# Antibody substitutions against a Mor transcription activator family protein

The target is a Mor transcription activator family protein from Candidatus Accumulibacter.

Target sequence: MLPRFEDLDPETSNLVESFLPASALEMVRLIGLQAALLLIEHFGGTEVHFIREKETCFPRDFLALAKVIGTEKAAILAREYPEADRMYVPRCLKAMNALRNREIMALADKMIREKSRWKVYIDLARQYGTSTRTIQGILNGKGKRA

Starting antibody Fv, numbered sequentially along each chain: VH: QVQLQQSRAELARPGASVKMSCKASGYTFTADRIQWVKQRPGQALEWIGYIIPSVDFIKNNQKFKDKATLTADKSSSTAYMQLSSLTSDDSAVYYCARESLFRSYWGQGTTLTVSS VL: DIVLTQSPAILSVTPGDSVSLSCRASQSVDEELHWYQQRSHESPRLLITYISSLKSGIPSRFSGNGSGTDFTLNINSVETEDFGMYFCQQDMYGLGTFGGGTKLEIK

The predicted pose of the binder on its target:
Amino acid sequence: MLPRFEDLDPETSNLVESFLPASALEMVRLIGLQAALLLIEHFGGTEVHFIREKETCFPRDFLALAKVIGTEKAAILAREYPEADRMYVPRCLKAMNALRNREIMALADKMIREKSRWKVYIDLARQYGTSTRTIQGILNGKGKRA
Amino acid sequence: QVQLQQSRAELARPGASVKMSCKASGYTFTADRIQWVKQRPGQALEWIGYIIPSVDFIKNNQKFKDKATLTADKSSSTAYMQLSSLTSDDSAVYYCARESLFRSYWGQGTTLTVSS
Amino acid sequence: DIVLTQSPAILSVTPGDSVSLSCRASQSVDEELHWYQQRSHESPRLLITYISSLKSGIPSRFSGNGSGTDFTLNINSVETEDFGMYFCQQDMYGLGTFGGGTKLEIK
Repeated sequence: MLPRFEDLDPETSNLVESFLPASALEMVRLIGLQAALLLIEHFGGTEVHFIREKETCFPRDFLALAKVIGTEKAAILAREYPEADRMYVPRCLKAMNALRNREIMALADKMIREKSRWKVYIDLARQYGTSTRTIQGILNGKGKRA
Repeated sequence: QVQLQQSRAELARPGASVKMSCKASGYTFTADRIQWVKQRPGQALEWIGYIIPSVDFIKNNQKFKDKATLTADKSSSTAYMQLSSLTSDDSAVYYCARESLFRSYWGQGTTLTVSS
Repeated sequence: DIVLTQSPAILSVTPGDSVSLSCRASQSVDEELHWYQQRSHESPRLLITYISSLKSGIPSRFSGNGSGTDFTLNINSVETEDFGMYFCQQDMYGLGTFGGGTKLEIK
């Protein structure tokens, strides 16, 4: 499982879960919050198919899941999902935006100790693939913009 | 600054194959997905599919399942699309696009001309 | 298959006019409706995601609304750089589809 979302504090965890739809909360129940958030981050808005097309082929979608959440948790999803061999992963934009913005704010607090504010904006914009204006808006309390 | 640079225009014969590239720069090639879109002259945009390079996860429009093959090379931050069994209907501009939670970035397009 | 029908096909206006472009889906796409602009000889540019969320760097004269199957892109006080093609896209279940487009042209 990829090393991300490992140490969410209880306040952040409760906030994020409050924004999750029921289908995402079921994933949290099956594989835990960290793995569910990884799944949403990488596969949000996609449909995962667990059926093999041929007996000699390993399911490609299962292998993609296992790279992110590990084989054990991917197997839990493949076994426990009741729908016709497929699973829709919701985008969860509100939850993911809240999580992203808290992460950016925490990183900026550490970085401002060693860098100018403008260099912090540049570095975070590159890390998150966005503009310095967007980063500035998040850090100044304007992070509700899409 | 984020950029997607696509490969040069292609001229091909019917029945051939071509492979186009889309190179990302200015950010880390991460959980983002690279989409491919077809546009024939004067016509609407037509979605081909996407790849999530970090995990090699691919979804195609069923129409393009046997036409387009999507791959990626993480080490070079480059996504690829191969078009096979070319016909005149494949003559179009092909765009790659990165979609993220923040912004949408599009390549400049690769023009493919298929002529006998 | 979800079909997006855009209307009108061509909309001729004078700079300063306010316009509305329609996108109708053959079935509900929930909130998975996006709007793109394509100026002549340029790549498409994403304007609005999820019906009404304006992308960073897009002027506030653009707005979107609608629900379920009926969606609208609004341009308040059209500027000369706004002329071109406009497409709606749905990507419910990760299967993208574009509408046929509306051409916004100078009168």

All structures and binding outcomes described here are computed predictions, not measurements.

## Step 1: light E32D/G96S

With light E32D/G96S, computed binding rises sharply, and this variant becomes the template. Light Asp32 in CDR-L1 keeps glutamate's salt bridge to target Arg91, while light position 96 makes no steady contact before or after. Heavy Ala31 and Ile52 gain packing on target Glu41 and Phe43, and heavy Tyr50 now hydrogen-bonds to target Thr46, although heavy Lys59 and Tyr105 each lose a polar contact. The shorter acid may seat the antibody better, but neither substitution is isolated.

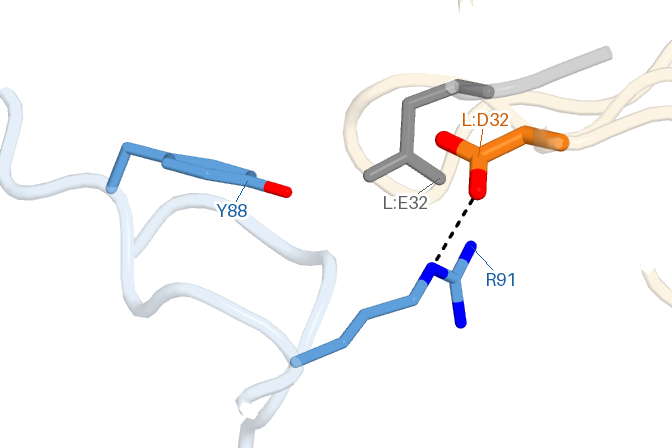
Light E32D near target Tyr88 and Arg91, with the old side chain gray, the new one orange and target residues blue. The close-ups each come from a single predicted structure, whose polar contacts are dashed; a bond that most other predictions lack is treated as absent in the text.

## Step 2: heavy T30D/F57I

Heavy T30D/F57I is predicted to bind much worse, and no reliable pose emerges. In the template, heavy Thr30 only grazes target His42, whereas heavy Phe57 in CDR-H2 lies against target Phe43, Thr46, Val48, Asp61 and Ala64. Isoleucine may cover this broad patch less well than a flat ring.

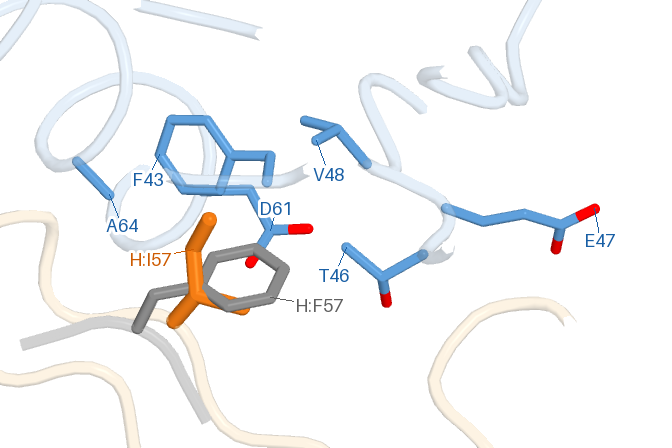
Heavy F57I, laid onto the template's pose, with target Phe43, Thr46, Val48, Asp61 and Ala64.

## Step 3: heavy F57H, light Y50L/Y93W

Heavy F57H with light Y50L/Y93W comes out far behind in the prediction, with its placement uncertain. Histidine puts a smaller, more polar ring at heavy Phe57's patch. Leucine cannot supply light Tyr50's hydrogen bond to target Arg91, and tryptophan enlarges light Tyr93, which rests on target Tyr88. Any of these could be responsible.

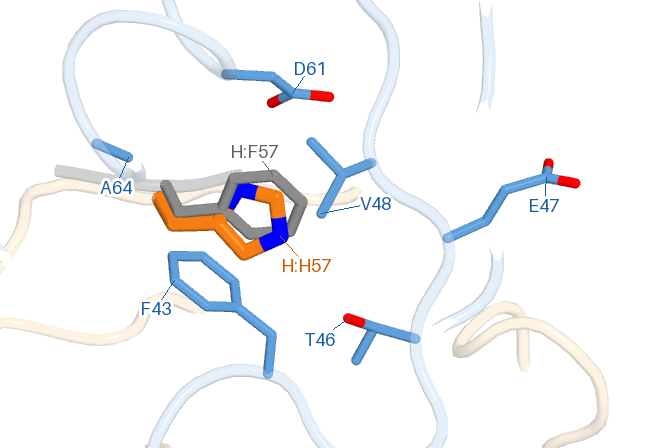
Heavy F57H with target Phe43, Thr46, Val48, Asp61 and Ala64.

## Step 4: heavy L101V/F102Y, light G94L

Heavy L101V/F102Y with light G94L is expected to be a much weaker binder, and the model cannot place it confidently. In the template's CDR-H3, Leu101 contacts target Met96, and Phe102 contacts target Arg100 and Tyr128. Light Gly94 forms a backbone-to-backbone hydrogen bond with target Gly45, a close approach that may leave no room for leucine.

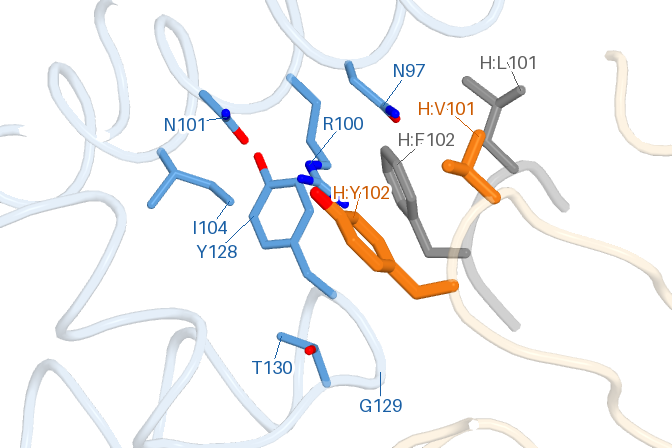
Heavy L101V/F102Y, overlaid on the template's pose, near target Arg100, Tyr128 and Thr130.

## Step 5: heavy R33L, light Y50F

Computed binding drops steeply with heavy R33L and light Y50F, leaving no dependable pose. Heavy Arg33 hydrogen-bonds to the backbone of target His42 and Gly44, and light Tyr50 to target Arg91. Both substitutions remove polar groups, a loss that apparently outweighs any relief of repulsion between heavy Arg33 and target Arg91.

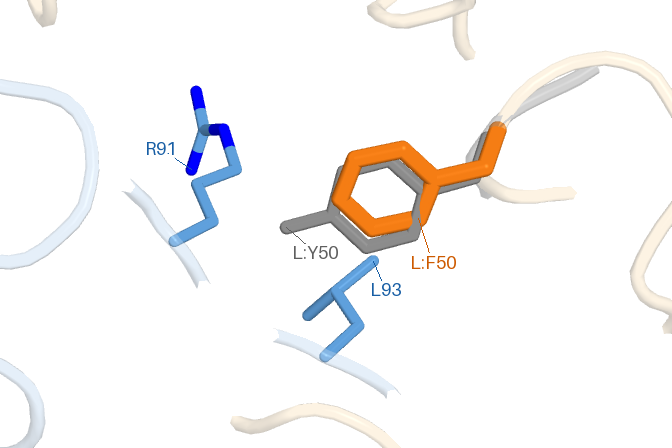
Light Y50F, placed on the template's pose, with target Arg91 and Leu93.

## Step 6: heavy Y50S/V55L, light D32L

Heavy Y50S/V55L with light D32L is predicted to be very harmful. Heavy Ser50 loses tyrosine's hydrogen bond to target Thr46, and light Leu32 gives up the salt bridge to target Arg91. Heavy Leu55 still meets target Phe43, Lys67 and Val68, but exchanges Ala64 for His42. Heavy Ala31, Arg33 and Ile52 also lose contacts, suggesting a wider loosening.

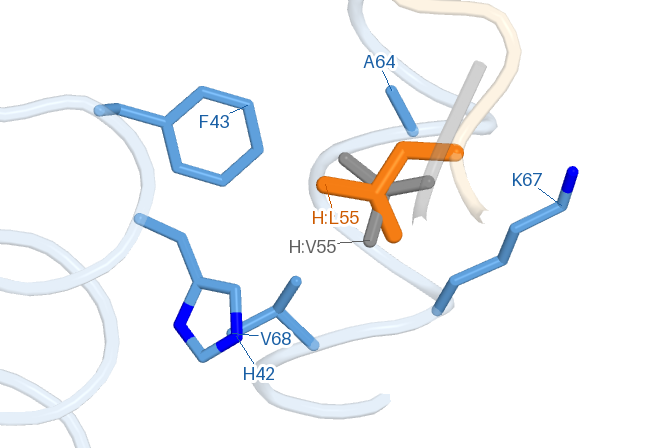
Heavy V55L with target His42, Phe43, Ala64, Lys67 and Val68.

## Step 7: heavy R33Y/F102Y

The prediction puts heavy R33Y/F102Y far behind the template, without a trustworthy pose. Tyrosine probably cannot reproduce heavy Arg33's hydrogen bonds to the target backbone. At heavy position 102 it adds a hydroxyl to the ring lying against target Arg100 and Tyr128. F102Y also appears in step 4, but is never tested alone.

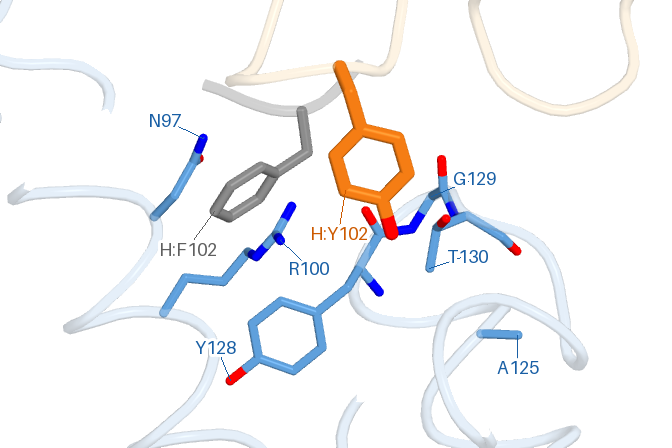
Heavy F102Y, superimposed on the template's pose, near target Arg100, Tyr128 and Thr130.

## Step 8: heavy I52V/S54R

Heavy I52V/S54R is predicted to bind far worse. Heavy Ile52 sits against target His42 and Phe43, whereas the shorter valine only brushes His42. Heavy Arg54 reaches target Leu2, replacing serine's marginal contact with His42. The pose shifts and heavy Val55 leaves target Phe43, so the new contact seems a poor exchange for the packing lost.

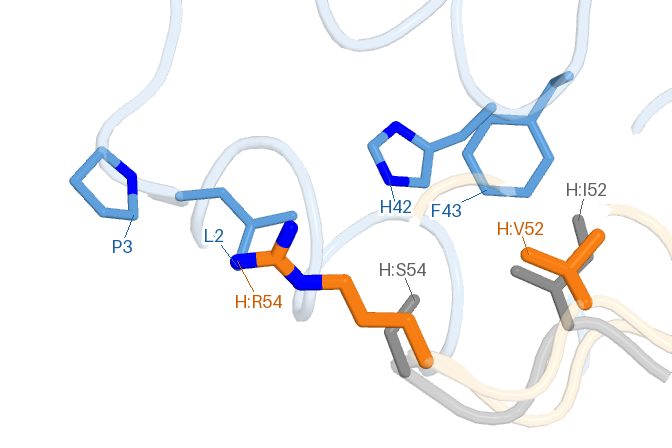
Heavy I52V/S54R with target Leu2, Pro3, His42 and Phe43.

## Step 9: heavy F102V, light D91E

Heavy F102V with light D91E lowers computed binding greatly, and the pose becomes uncertain. Valine removes the heavy-chain ring that meets target Arg100 and Tyr128. Light Asp91 holds target Arg91 through a salt bridge and a backbone hydrogen bond. Glutamate preserves the charge, but its extra length may disturb that geometry.

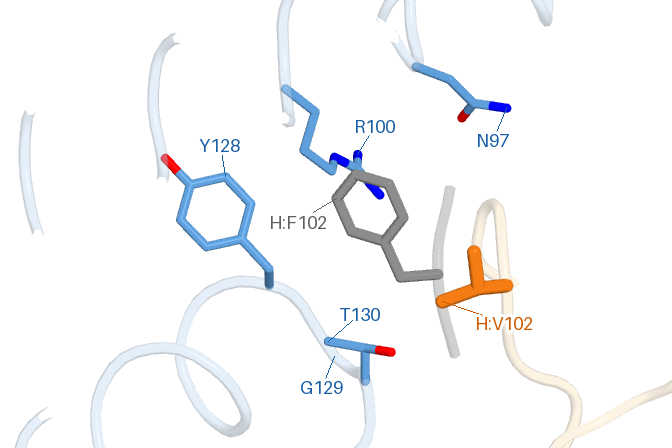
Heavy F102V near target Asn97, Arg100 and Tyr128.

## Step 10: heavy F57L/K59R, light S56T

A much weaker binder is expected from heavy F57L/K59R with light S56T. Heavy Leu57 retains only target Phe43 from phenylalanine's patch. Heavy Arg59 keeps lysine's hydrogen bond to the target Glu47 backbone and adds a salt bridge to target Asp61, while light position 56 stays peripheral. Heavy Tyr50, Ile52 and Val55 lose contacts, and the added bridge apparently cannot compensate.

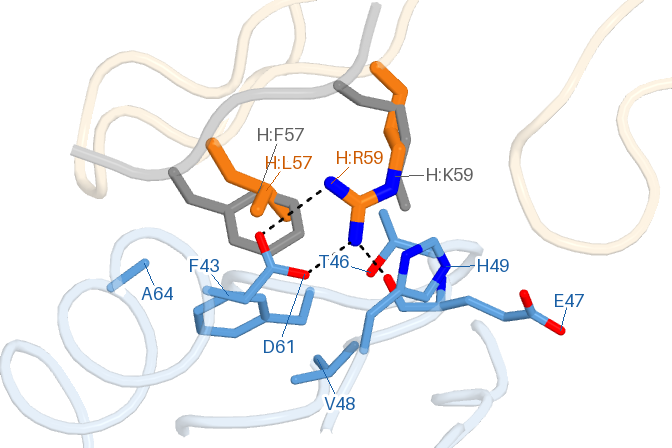
Heavy F57L/K59R with target Phe43, Thr46, Glu47, Val48 and Asp61.

## Step 11: heavy V55F, light S56T

Heavy V55F with light S56T is predicted to be strongly harmful and yields no convincing pose. Heavy Val55 fits among target Phe43, Ala64, Lys67 and Val68, where phenylalanine may be too bulky, as leucine may be in step 6. Light Ser56 only skims target Thr130 and Ser131, though S56T cannot be excluded as a cause.

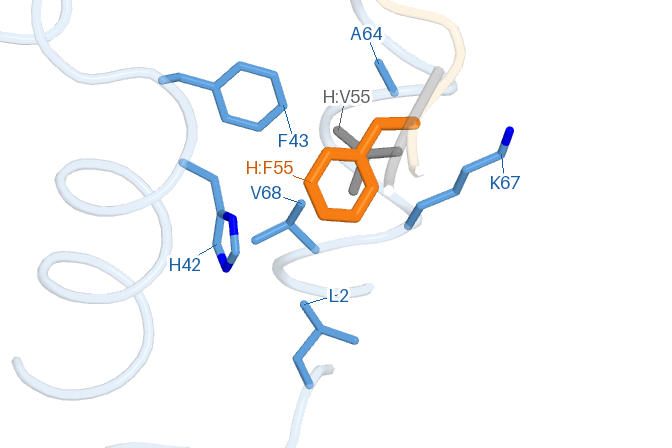
Heavy V55F with target Phe43, Ala64, Lys67 and Val68.

## Step 12: heavy E99Q/S100N/R103Y

Heavy E99Q/S100N/R103Y comes out ahead in the prediction and becomes the template. Heavy positions 99 and 100 make no steady target contact before or after, and heavy Tyr103 lies on target Tyr128 and Gly129, as arginine does. Heavy Tyr27 and Phe29 gain packing on target Gln127 and Tyr128, and heavy Tyr105 regains its hydrogen bond to the target Gly129 backbone. A neutral ring may suit this arginine-flanked surface, but the three substitutions are not separated.

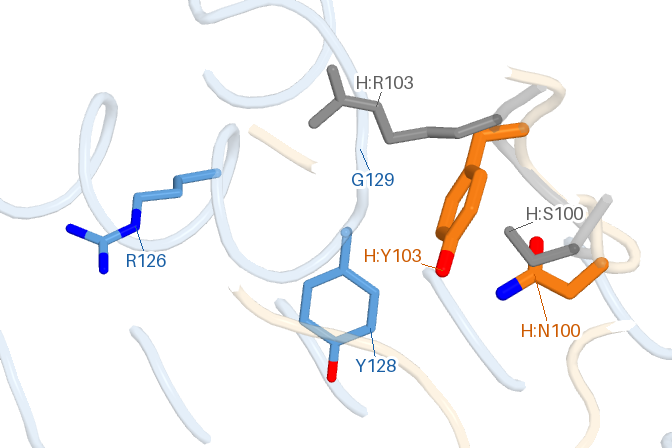
Heavy S100N/R103Y near target Arg126, Tyr128 and Gly129.

## Step 13: light S53N/M92L

Light S53N/M92L leaves computed binding about unchanged, and the template is kept. Neither position contacts the target steadily with either side chain. Elsewhere, heavy Gln1 meets target Arg126 and light Ser56 bonds to the target Ser131 backbone, while heavy Tyr105 loses its hydrogen bond, with no evident net effect.

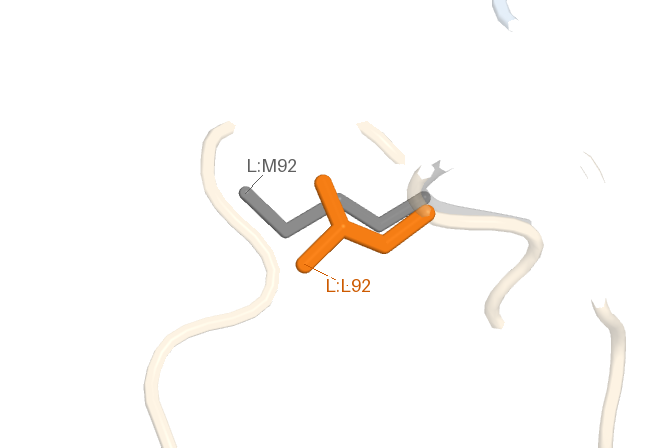
Light M92L, with no target residue close enough to be drawn.

## Step 14: heavy Y103A, light D91N

Heavy Y103A with light D91N is predicted to bind worse. Heavy Ala103 no longer reaches target Tyr128 or Gly129, and heavy Phe29 also leaves target Tyr128. Neutral light Asn91 keeps the backbone hydrogen bond to target Arg91 but loses the salt bridge. Either loss could explain the decline.

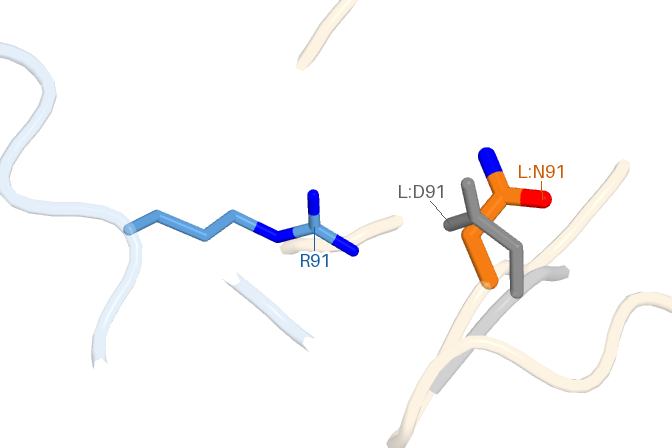
Light D91N with target Arg91.

## Final design

The best design is the step 12 template, carrying light E32D/G96S and heavy E99Q/S100N/R103Y. It has a confidently modelled interface and is predicted to bind far better than the starting antibody.

Final sequence: VH: QVQLQQSRAELARPGASVKMSCKASGYTFTADRIQWVKQRPGQALEWIGYIIPSVDFIKNNQKFKDKATLTADKSSSTAYMQLSSLTSDDSAVYYCARQNLFYSYWGQGTTLTVSS VL: DIVLTQSPAILSVTPGDSVSLSCRASQSVDEDLHWYQQRSHESPRLLITYISSLKSGIPSRFSGNGSGTDFTLNINSVETEDFGMYFCQQDMYGLSTFGGGTKLEIK

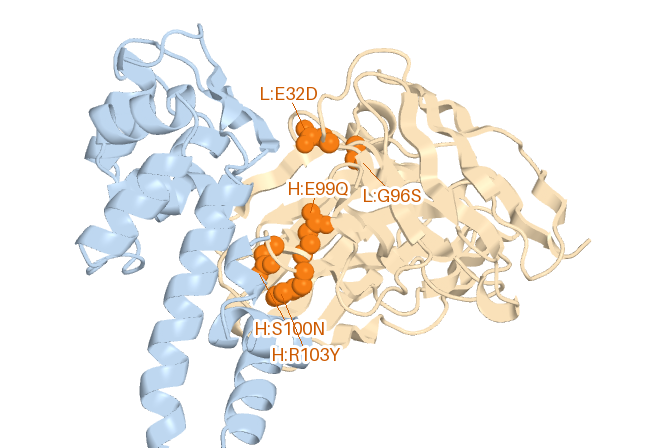
The final complex, with the target pale blue, the antibody pale orange and side chains that differ from the start as orange spheres.

## What the predictions favor

Because every step combines substitutions, individual preferences remain inferences. Around target Phe43, the predictions favor closely fitted hydrophobic side chains: heavy Ile52, a compact Val55 and an aromatic Phe57. Along target residues 42 to 47, they favor hydrogen bonds from heavy Arg33, Tyr50 and Lys59, with light Gly94 permitting a close backbone approach.

Target Arg91 appears best served by short acids at light positions 32 and 91, together with light Tyr50. Heavy Leu101 and Phe102 cover target Met96 and Arg100, while aromatic heavy Tyr27, Phe29 and Tyr103 cover target residues 127 to 129.

The predictions argue against resizing the side chains around target Phe43, replacing heavy Arg33 or Phe102, and removing the charges or hydroxyl that engage target Arg91. Both improvements in computed binding preserve these features while the neighboring contacts adjust.